Q: A tyrosine on a loop of the target, a thioredoxin family protein from Bacillota, sits among the side chains of a 63-residue minibinder.

The target is: MKPVLRFFMLPTCPHCKNALRYMDELRAESPQYADVSITTINETLQPDIAKQYSYYLVPAFFLDDNKLHEGVPSKDLIRGVFDQYLAAEGKH

The starting binder is: MSVERVIERTNEMYGHPSPKMRRKILAMEDLSDEEMIEELYEMLEEGGNENEEMFREFVEALQ

Predicted structure:
Amino acid sequence: MKPVLRFFMLPTCPHCKNALRYMDELRAESPQYADVSITTINETLQPDIAKQYSYYLVPAFFLDDNKLHEGVPSKDLIRGVFDQYLAAEGKH
Amino acid sequence: MSVERVIERTNEMYGHPSPKMRRKILAMEDLSDEEMIEELYEMLEEGGNENEEMFREFVEALQ
Repeated sequence: MKPVLRFFMLPTCPHCKNALRYMDELRAESPQYADVSITTINETLQPDIAKQYSYYLVPAFFLDDNKLHEGVPSKDLIRGVFDQYLAAEGKH
Repeated sequence: MSVERVIERTNEMYGHPSPKMRRKILAMEDLSDEEMIEELYEMLEEGGNENEEMFREFVEALQ
């Protein structure tokens, strides 16, 4: 059973753009992050999916049904998100 | 406190309000300041934002 890391966002959200930049930086600096797969959910385009999850703030990150974060990101926070995904994937 | 200021300050300190949160904030337009503050605290706490000092700073910035 493979875990799914979901990223909820709005394209015009500056915090979401920062989160994307942090992801790119992490993938570029560490080989273990290069292949972290993320399912990106645009709230405007995919409201049917977004309504299945409970959060008030974007960017939001879920590992399967577990909310890892909502709101202003930092690079260290997203590193933690990637690490949690990799740990869950490794138990596969 | 204006709902526009609430949305702006939330975006600055906590994150971009989702459509659900934005609708709830806009619906608070006619509430007293105390009522708005209580609802904001409940939404932020539900999202995992439980730091009381940070919330105090947020409220001060709205006023």

How do they meet?

A: That tyrosine is Tyr56, and the binder surrounds it with Ser18, Lys20, Met21, Lys24, Met43 and Glu46. Binder Tyr14, His16 and Ser18 form backbone hydrogen bonds with target Val72, Val58 and Tyr56, respectively. All structures and outcomes here come from computed predictions, not measurements.

Q: With that as the working design, what about arginine in place of Glu60 and glutamate in place of Ala61?

A: Predicted binding is about the same, and neither swap is kept. Both sit in the binder's fourth helix and have no consistent contact with the target before or after.

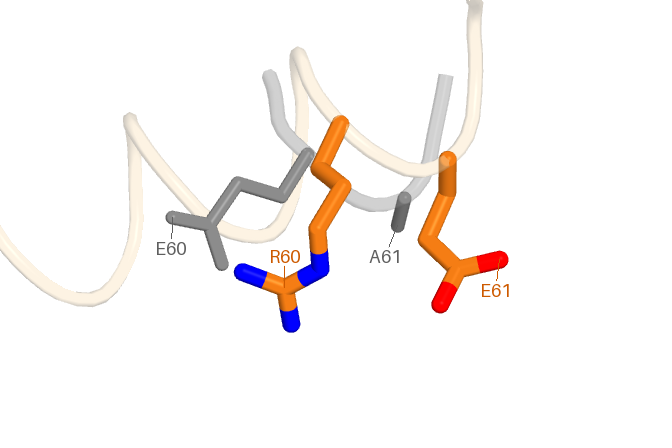
Arginine in place of Glu60 and glutamate in place of Ala61, with old side chains gray and new ones orange; target residues, blue in close-ups, are too distant to appear. Here and below, any dashes link polar atoms that lie close in one sampled model; the discussion ignores those that don't recur across predictions.

Q: And asparagine in place of Gly15, with histidine in place of Ser18?

A: That is a large predicted loss. In the binder's first loop, Ser18 hydrogen-bonds to the backbone of target Tyr56, whereas histidine bonds to that of Val58. The binder shifts and, despite some new contacts, loses the hydrogen bonds from its Asn11 to target His15 and its Tyr14 to target Val72. Either swap could be responsible.

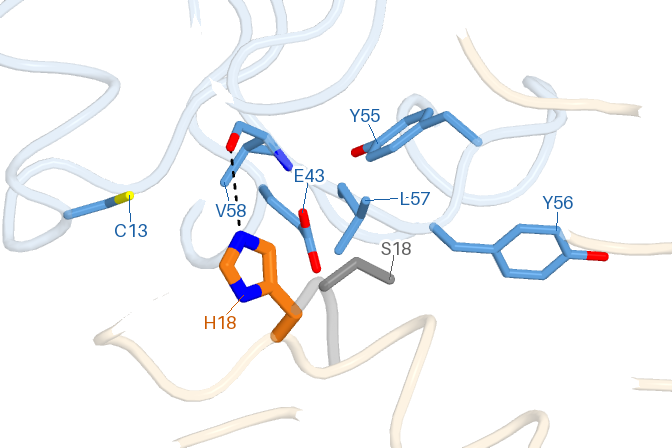
Histidine in place of Ser18, with target Tyr55, Tyr56, Leu57 and Val58.

Q: What about tyrosine in place of Thr10 and alanine in place of Lys24?

A: This variant is expected to be a far weaker binder, and it cannot be placed reliably on the target. Thr10, in the first helix, only grazes target Leu57, while Lys24, in the second, lies against Tyr56 and hydrogen-bonds to it. Added bulk at one position or lost reach at the other may be the cause.

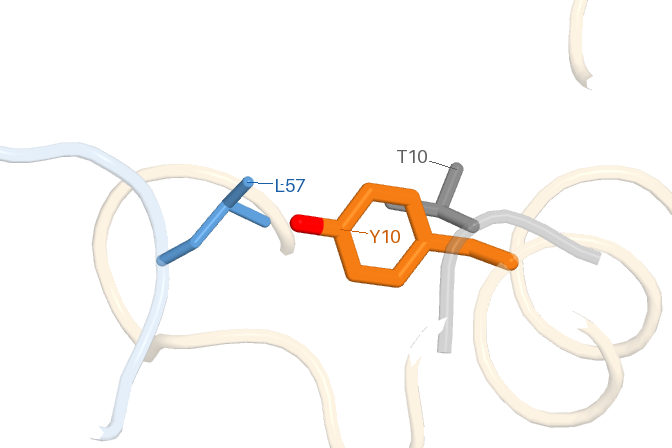
Tyrosine in place of Thr10, overlaid on the working design's pose beside target Leu57.

Q: How does glutamine in place of Tyr14 fare, with isoleucine in place of Met43?

A: It is predicted to bind more weakly. Glutamine keeps the backbone bond to target Val72, and isoleucine, in the third helix, still rests against Tyr56. However, binder Asn11 loses a hydrogen bond to target His15, and binder Met21 loses its packing against Leu57. The swaps' effects cannot be separated.

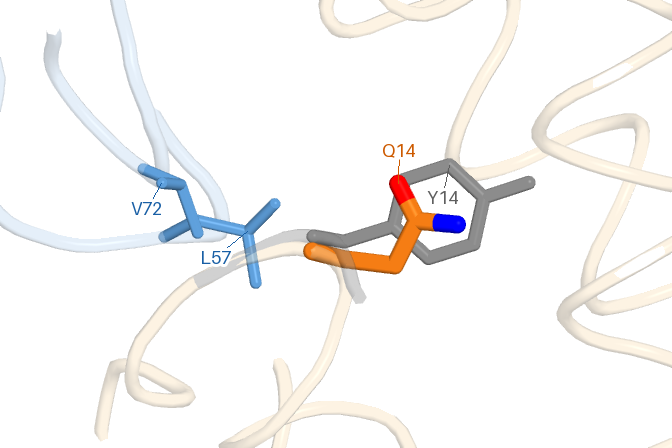
Glutamine in place of Tyr14, with target Leu57 and Val72.

Q: What does lysine in place of Pro17 do?

A: It brings a large predicted loss, with no dependable structure for the complex. Pro17 only brushes target Leu10, Tyr56 and Leu57, but lies between binder His16 and Ser18. Its rigid ring may hold the loop in shape for their backbone bonds.

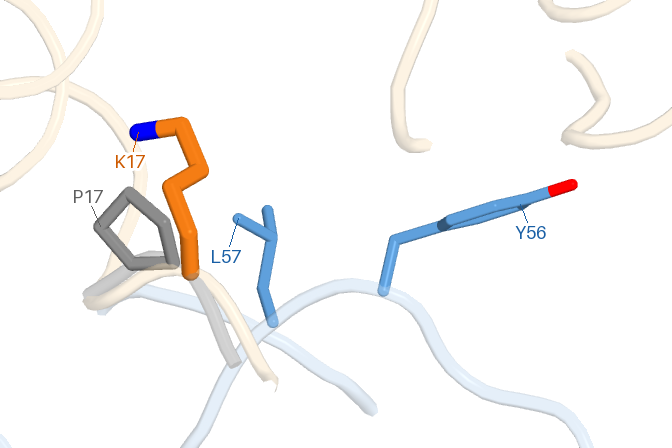
Lysine in place of Pro17, with target Tyr56 and Leu57.

Q: And valine in place of Ser18, with aspartate in place of Glu46?

A: Predicted binding is essentially unchanged, so the working design stays. Valine lacks serine's hydroxyl but keeps the backbone pairing with target Tyr56 and adds packing against Glu43 and Val58. The shorter aspartate, in the third helix, gives up a hydrogen bond to Tyr56. Gains and losses may cancel.

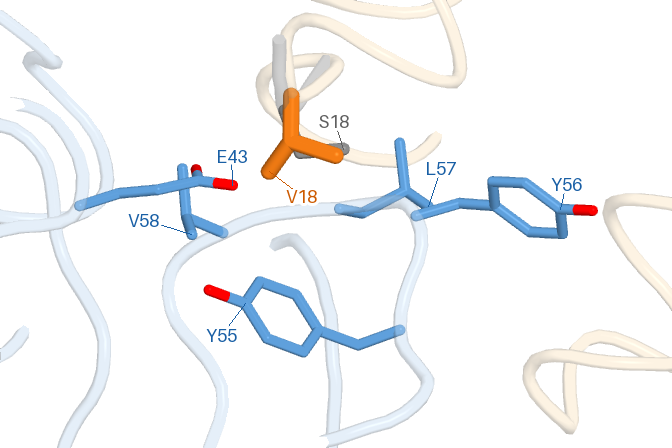
Valine in place of Ser18, with target Glu43, Tyr55, Tyr56 and Val58.

Q: What about phenylalanine in place of Met43?

A: The variant is expected to be a weaker binder. Both side chains lie against target Tyr56, so the contacts do not explain the difference. Flexible methionine may fit the space better than a rigid ring.

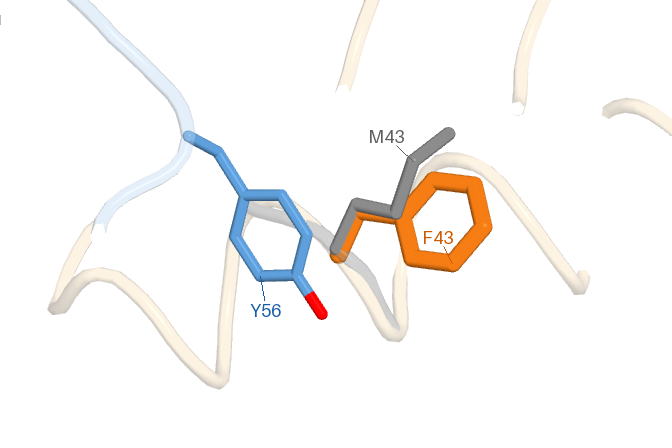
Phenylalanine in place of Met43, with target Tyr56.

Q: What follows from leucine in place of Met13 and proline in place of Lys24?

A: A predicted loss. Position 13, in the first helix, skims target Val72 either way. Proline abandons Lys24's contacts with Tyr56, and binder Lys20 moves from that ring toward target Ala50, Tyr53 and Tyr55. Proline might also distort the second helix, though its effect is not isolated.

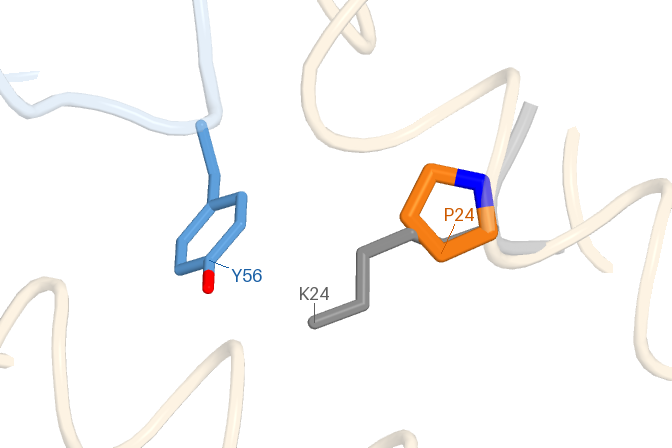
Proline in place of Lys24, with target Tyr56.

Q: And isoleucine in place of Lys24, alone?

A: It is predicted to bind far more weakly. Isoleucine hardly reaches target Tyr56, which suggests that lysine's length and charged tip suit this spot. Elsewhere, binder Glu50 gains a salt bridge to target Lys67 but also approaches the like-charged Glu70.

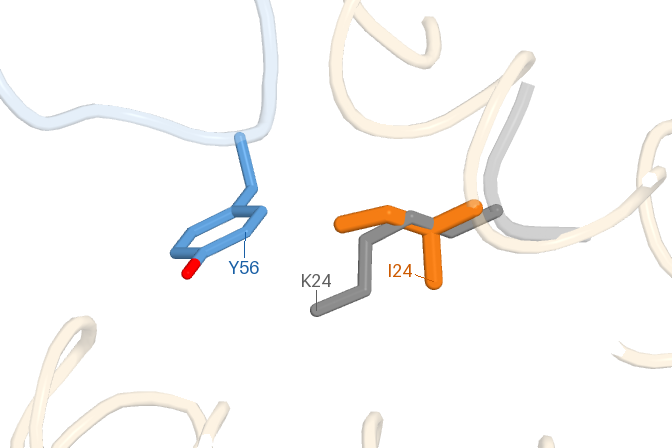
Isoleucine in place of Lys24, with target Tyr56.

Q: How about tryptophan in place of Tyr14?

A: Predicted binding holds level, and the swap is not kept. The bond from this first-helix position to target Val72 runs through the backbone and survives the exchange of one aromatic side chain for another.

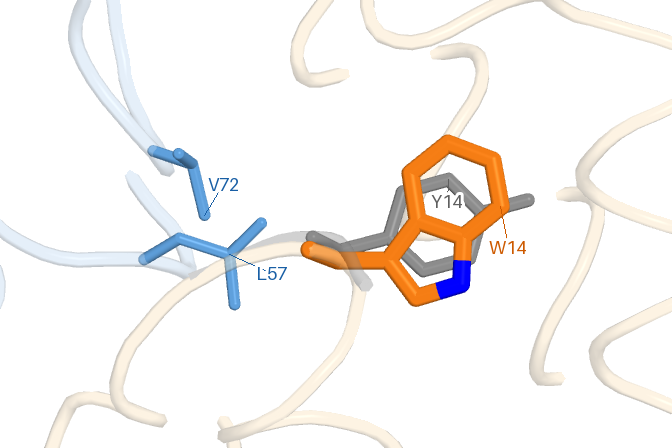
Tryptophan in place of Tyr14, with target Leu57 and Val72.

Q: What does histidine in place of Asn49 do?

A: It gives a predicted gain and joins the working design. Asn49, in the loop after the third helix, only grazes target Leu57. Histidine hydrogen-bonds to the backbone of target Glu70, plausibly adding an anchor that asparagine cannot reach.

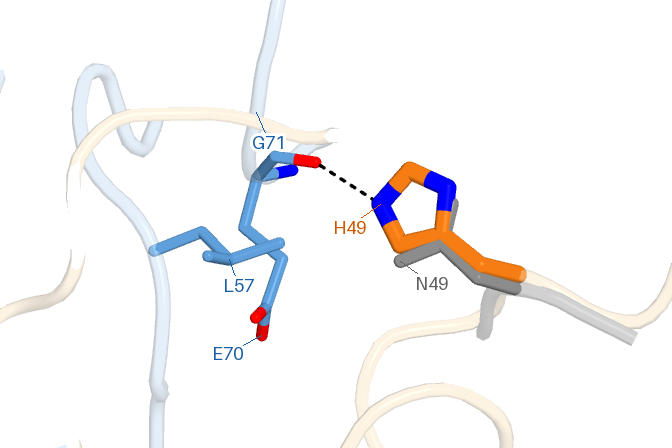
Histidine in place of Asn49, with target Leu57, Glu70 and Gly71.

Q: With His49 carried forward, what about glutamine in place of Met43?

A: That variant is expected to be a much weaker binder. Glutamine scarcely meets target Tyr56, binder Lys24 loses its hydrogen bond there, and His49 trades the backbone of target Glu70 for its side chain. Glutamine is close to methionine in size, so its polarity may be what suits the ring poorly.

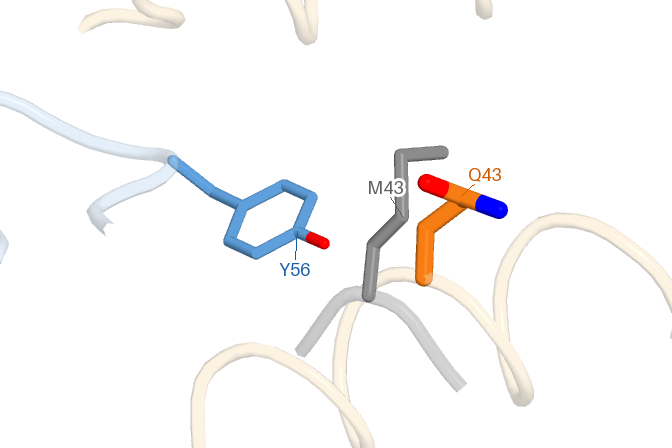
Glutamine in place of Met43, with target Tyr56.

Q: And leucine in place of Tyr14?

A: The predicted loss is large. The backbone bond to target Val72 remains, while binder Lys24 loses its hydrogen bond to Tyr56, which seems too little to explain the result. Since tryptophan is tolerated, position 14 may need an aromatic ring.

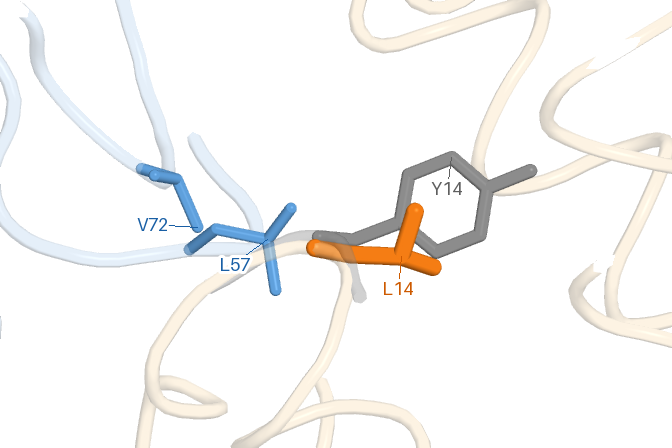
Leucine in place of Tyr14, with target Leu57 and Val72.

Q: What about serine in place of Gly15 and glutamate in place of Lys20?

A: Binding is predicted to be far weaker, and no reliable arrangement emerges. In the working design, Gly15 lies close to target His15, Leu57, Val58, Gly71 and Val72, while Lys20 leans on Tyr56 from the second helix. Crowding at the glycine is plausible, but the charge reversal could contribute.

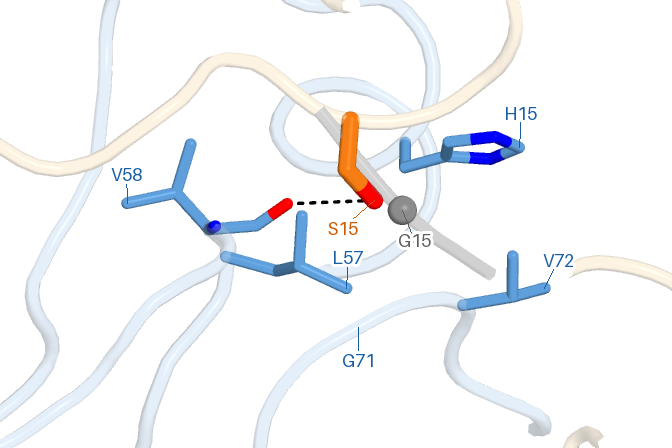
Serine in place of Gly15, with target His15, Leu57, Val58, Gly71 and Val72.

Q: How does isoleucine in place of Gly15 fare?

A: It too is a large predicted loss, leaving the binder's placement uncertain. Here the glycine swap acts alone. There may be no room for a side chain, or the loop may need backbone angles that favor glycine; either would fit the asparagine and serine variants.

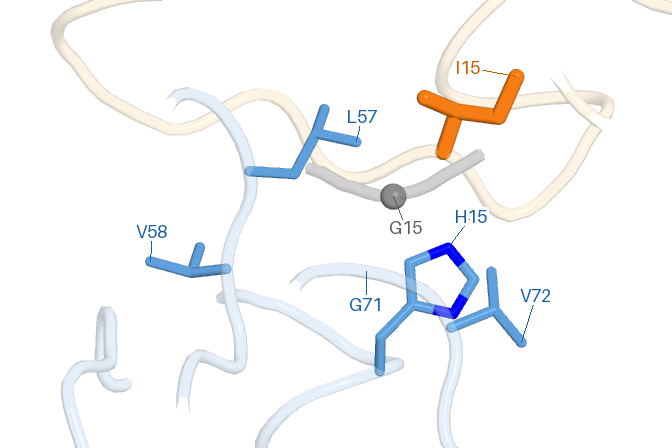
Isoleucine in place of Gly15, overlaid on the working design's pose among target His15, Leu57, Val58, Gly71 and Val72.

Q: And phenylalanine in place of His49?

A: It is predicted to bind more weakly, so histidine stays. Phenylalanine settles against target Leu57 and Glu70, but its ring cannot hydrogen-bond to the Glu70 backbone. Binder Lys24 also loses its bond to Tyr56. Packing alone apparently does not replace histidine's polar contact.

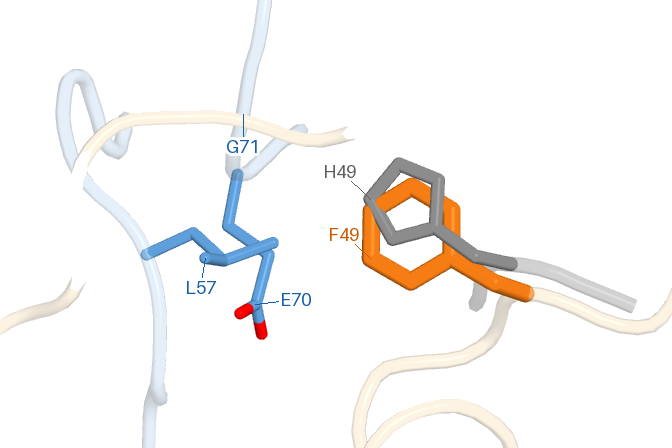
Phenylalanine in place of His49, with target Leu57, Glu70 and Gly71.

Q: What about glutamate in place of Lys20 with arginine in place of Lys24?

A: There is little predicted change, and neither is adopted. Both still lie against target Tyr56, and arginine preserves the hydrogen bond, as a long, positive side chain can. Glutamate's tolerance here points toward the glycine swap as the trouble in its earlier pairing.

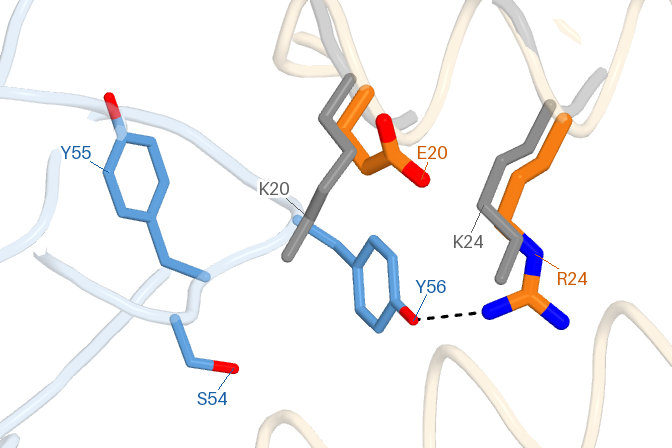
Glutamate in place of Lys20 and arginine in place of Lys24, with target Ser54, Tyr55 and Tyr56.

Q: And arginine in place of Pro19, with arginine in place of Glu42?

A: This variant is expected to be a stronger binder and becomes the working design. Pro19, at the start of the second helix, simply rests against target Glu43. Arg19 keeps that contact, reaches Leu10 and hydrogen-bonds to Glu43 through both side chain and backbone; unlike proline, it has a backbone NH to offer. Binder Lys24 loses its hydrogen bond to Tyr56 but keeps its packing, so that bond appears dispensable. Position 42, in the third helix, has no lasting target contact either way, making Arg19 the likelier contributor, though no variant isolates it.

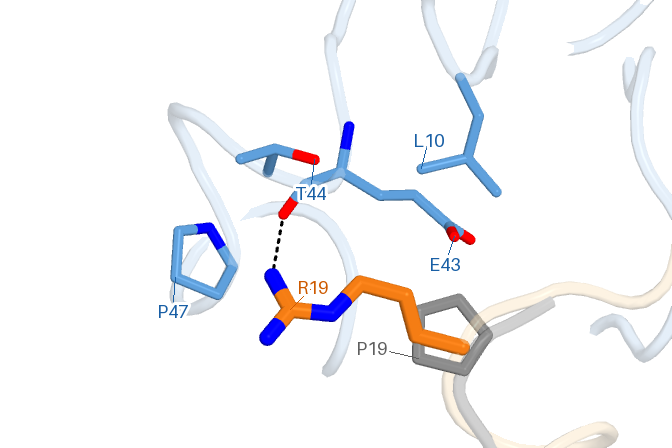
Arginine in place of Pro19, with target Leu10, Glu43, Thr44 and Pro47.

Q: What about tryptophan in place of Ser18 and isoleucine in place of Met21?

A: That is a large predicted loss, with no trustworthy placement, and neither is kept. Tryptophan may overcrowd the spot where Ser18 meets target Tyr55 and Tyr56. Alternatively, branched isoleucine in the second helix may fail to span target Tyr56 and Leu57 as Met21 does.

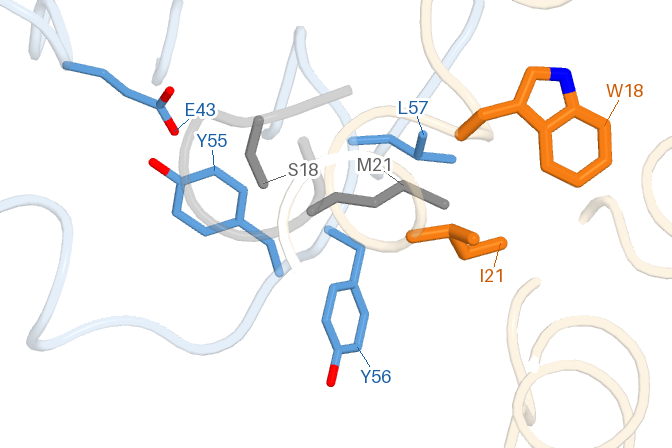
Tryptophan in place of Ser18 and isoleucine in place of Met21, overlaid on the working design's pose with target Glu43, Tyr55, Tyr56 and Leu57.

Q: Which design comes out best overall?

A: The one with arginine in place of Pro19, arginine in place of Glu42 and histidine in place of Asn49. It is predicted to bind far more tightly than the start, with a confidently modelled interface.

Its sequence is: MSVERVIERTNEMYGHPSRKMRRKILAMEDLSDEEMIEELYRMLEEGGHENEEMFREFVEALQ

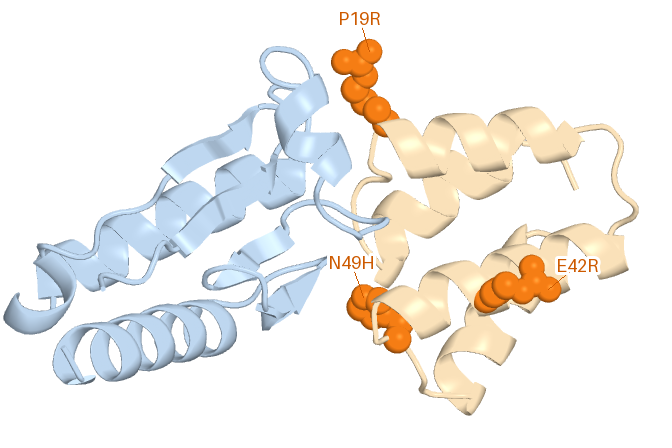
The whole final complex, with the target pale blue, the binder pale orange and the side chains that differ from the start as orange spheres.

Q: So what does this target want from a binder?

A: The predictions favor backbone pairing from binder positions 14, 16 and 18 to target Val72, Val58 and Tyr56. That stretch does best with an aromatic residue at 14, glycine at 15, proline at 17 and probably something small at 18.

Around target Tyr56, they favor flexible, nonpolar methionine at binder position 43 and a long, positive side chain at 24. Further out, they favor histidine at 49 for the backbone of target Glu70 and, less certainly, arginine at 19 for target Glu43.

They disfavor side chains at binder position 15, leucine at 14, shorter residues at 24, glutamine or phenylalanine at 43, and a ring that cannot hydrogen-bond at 49.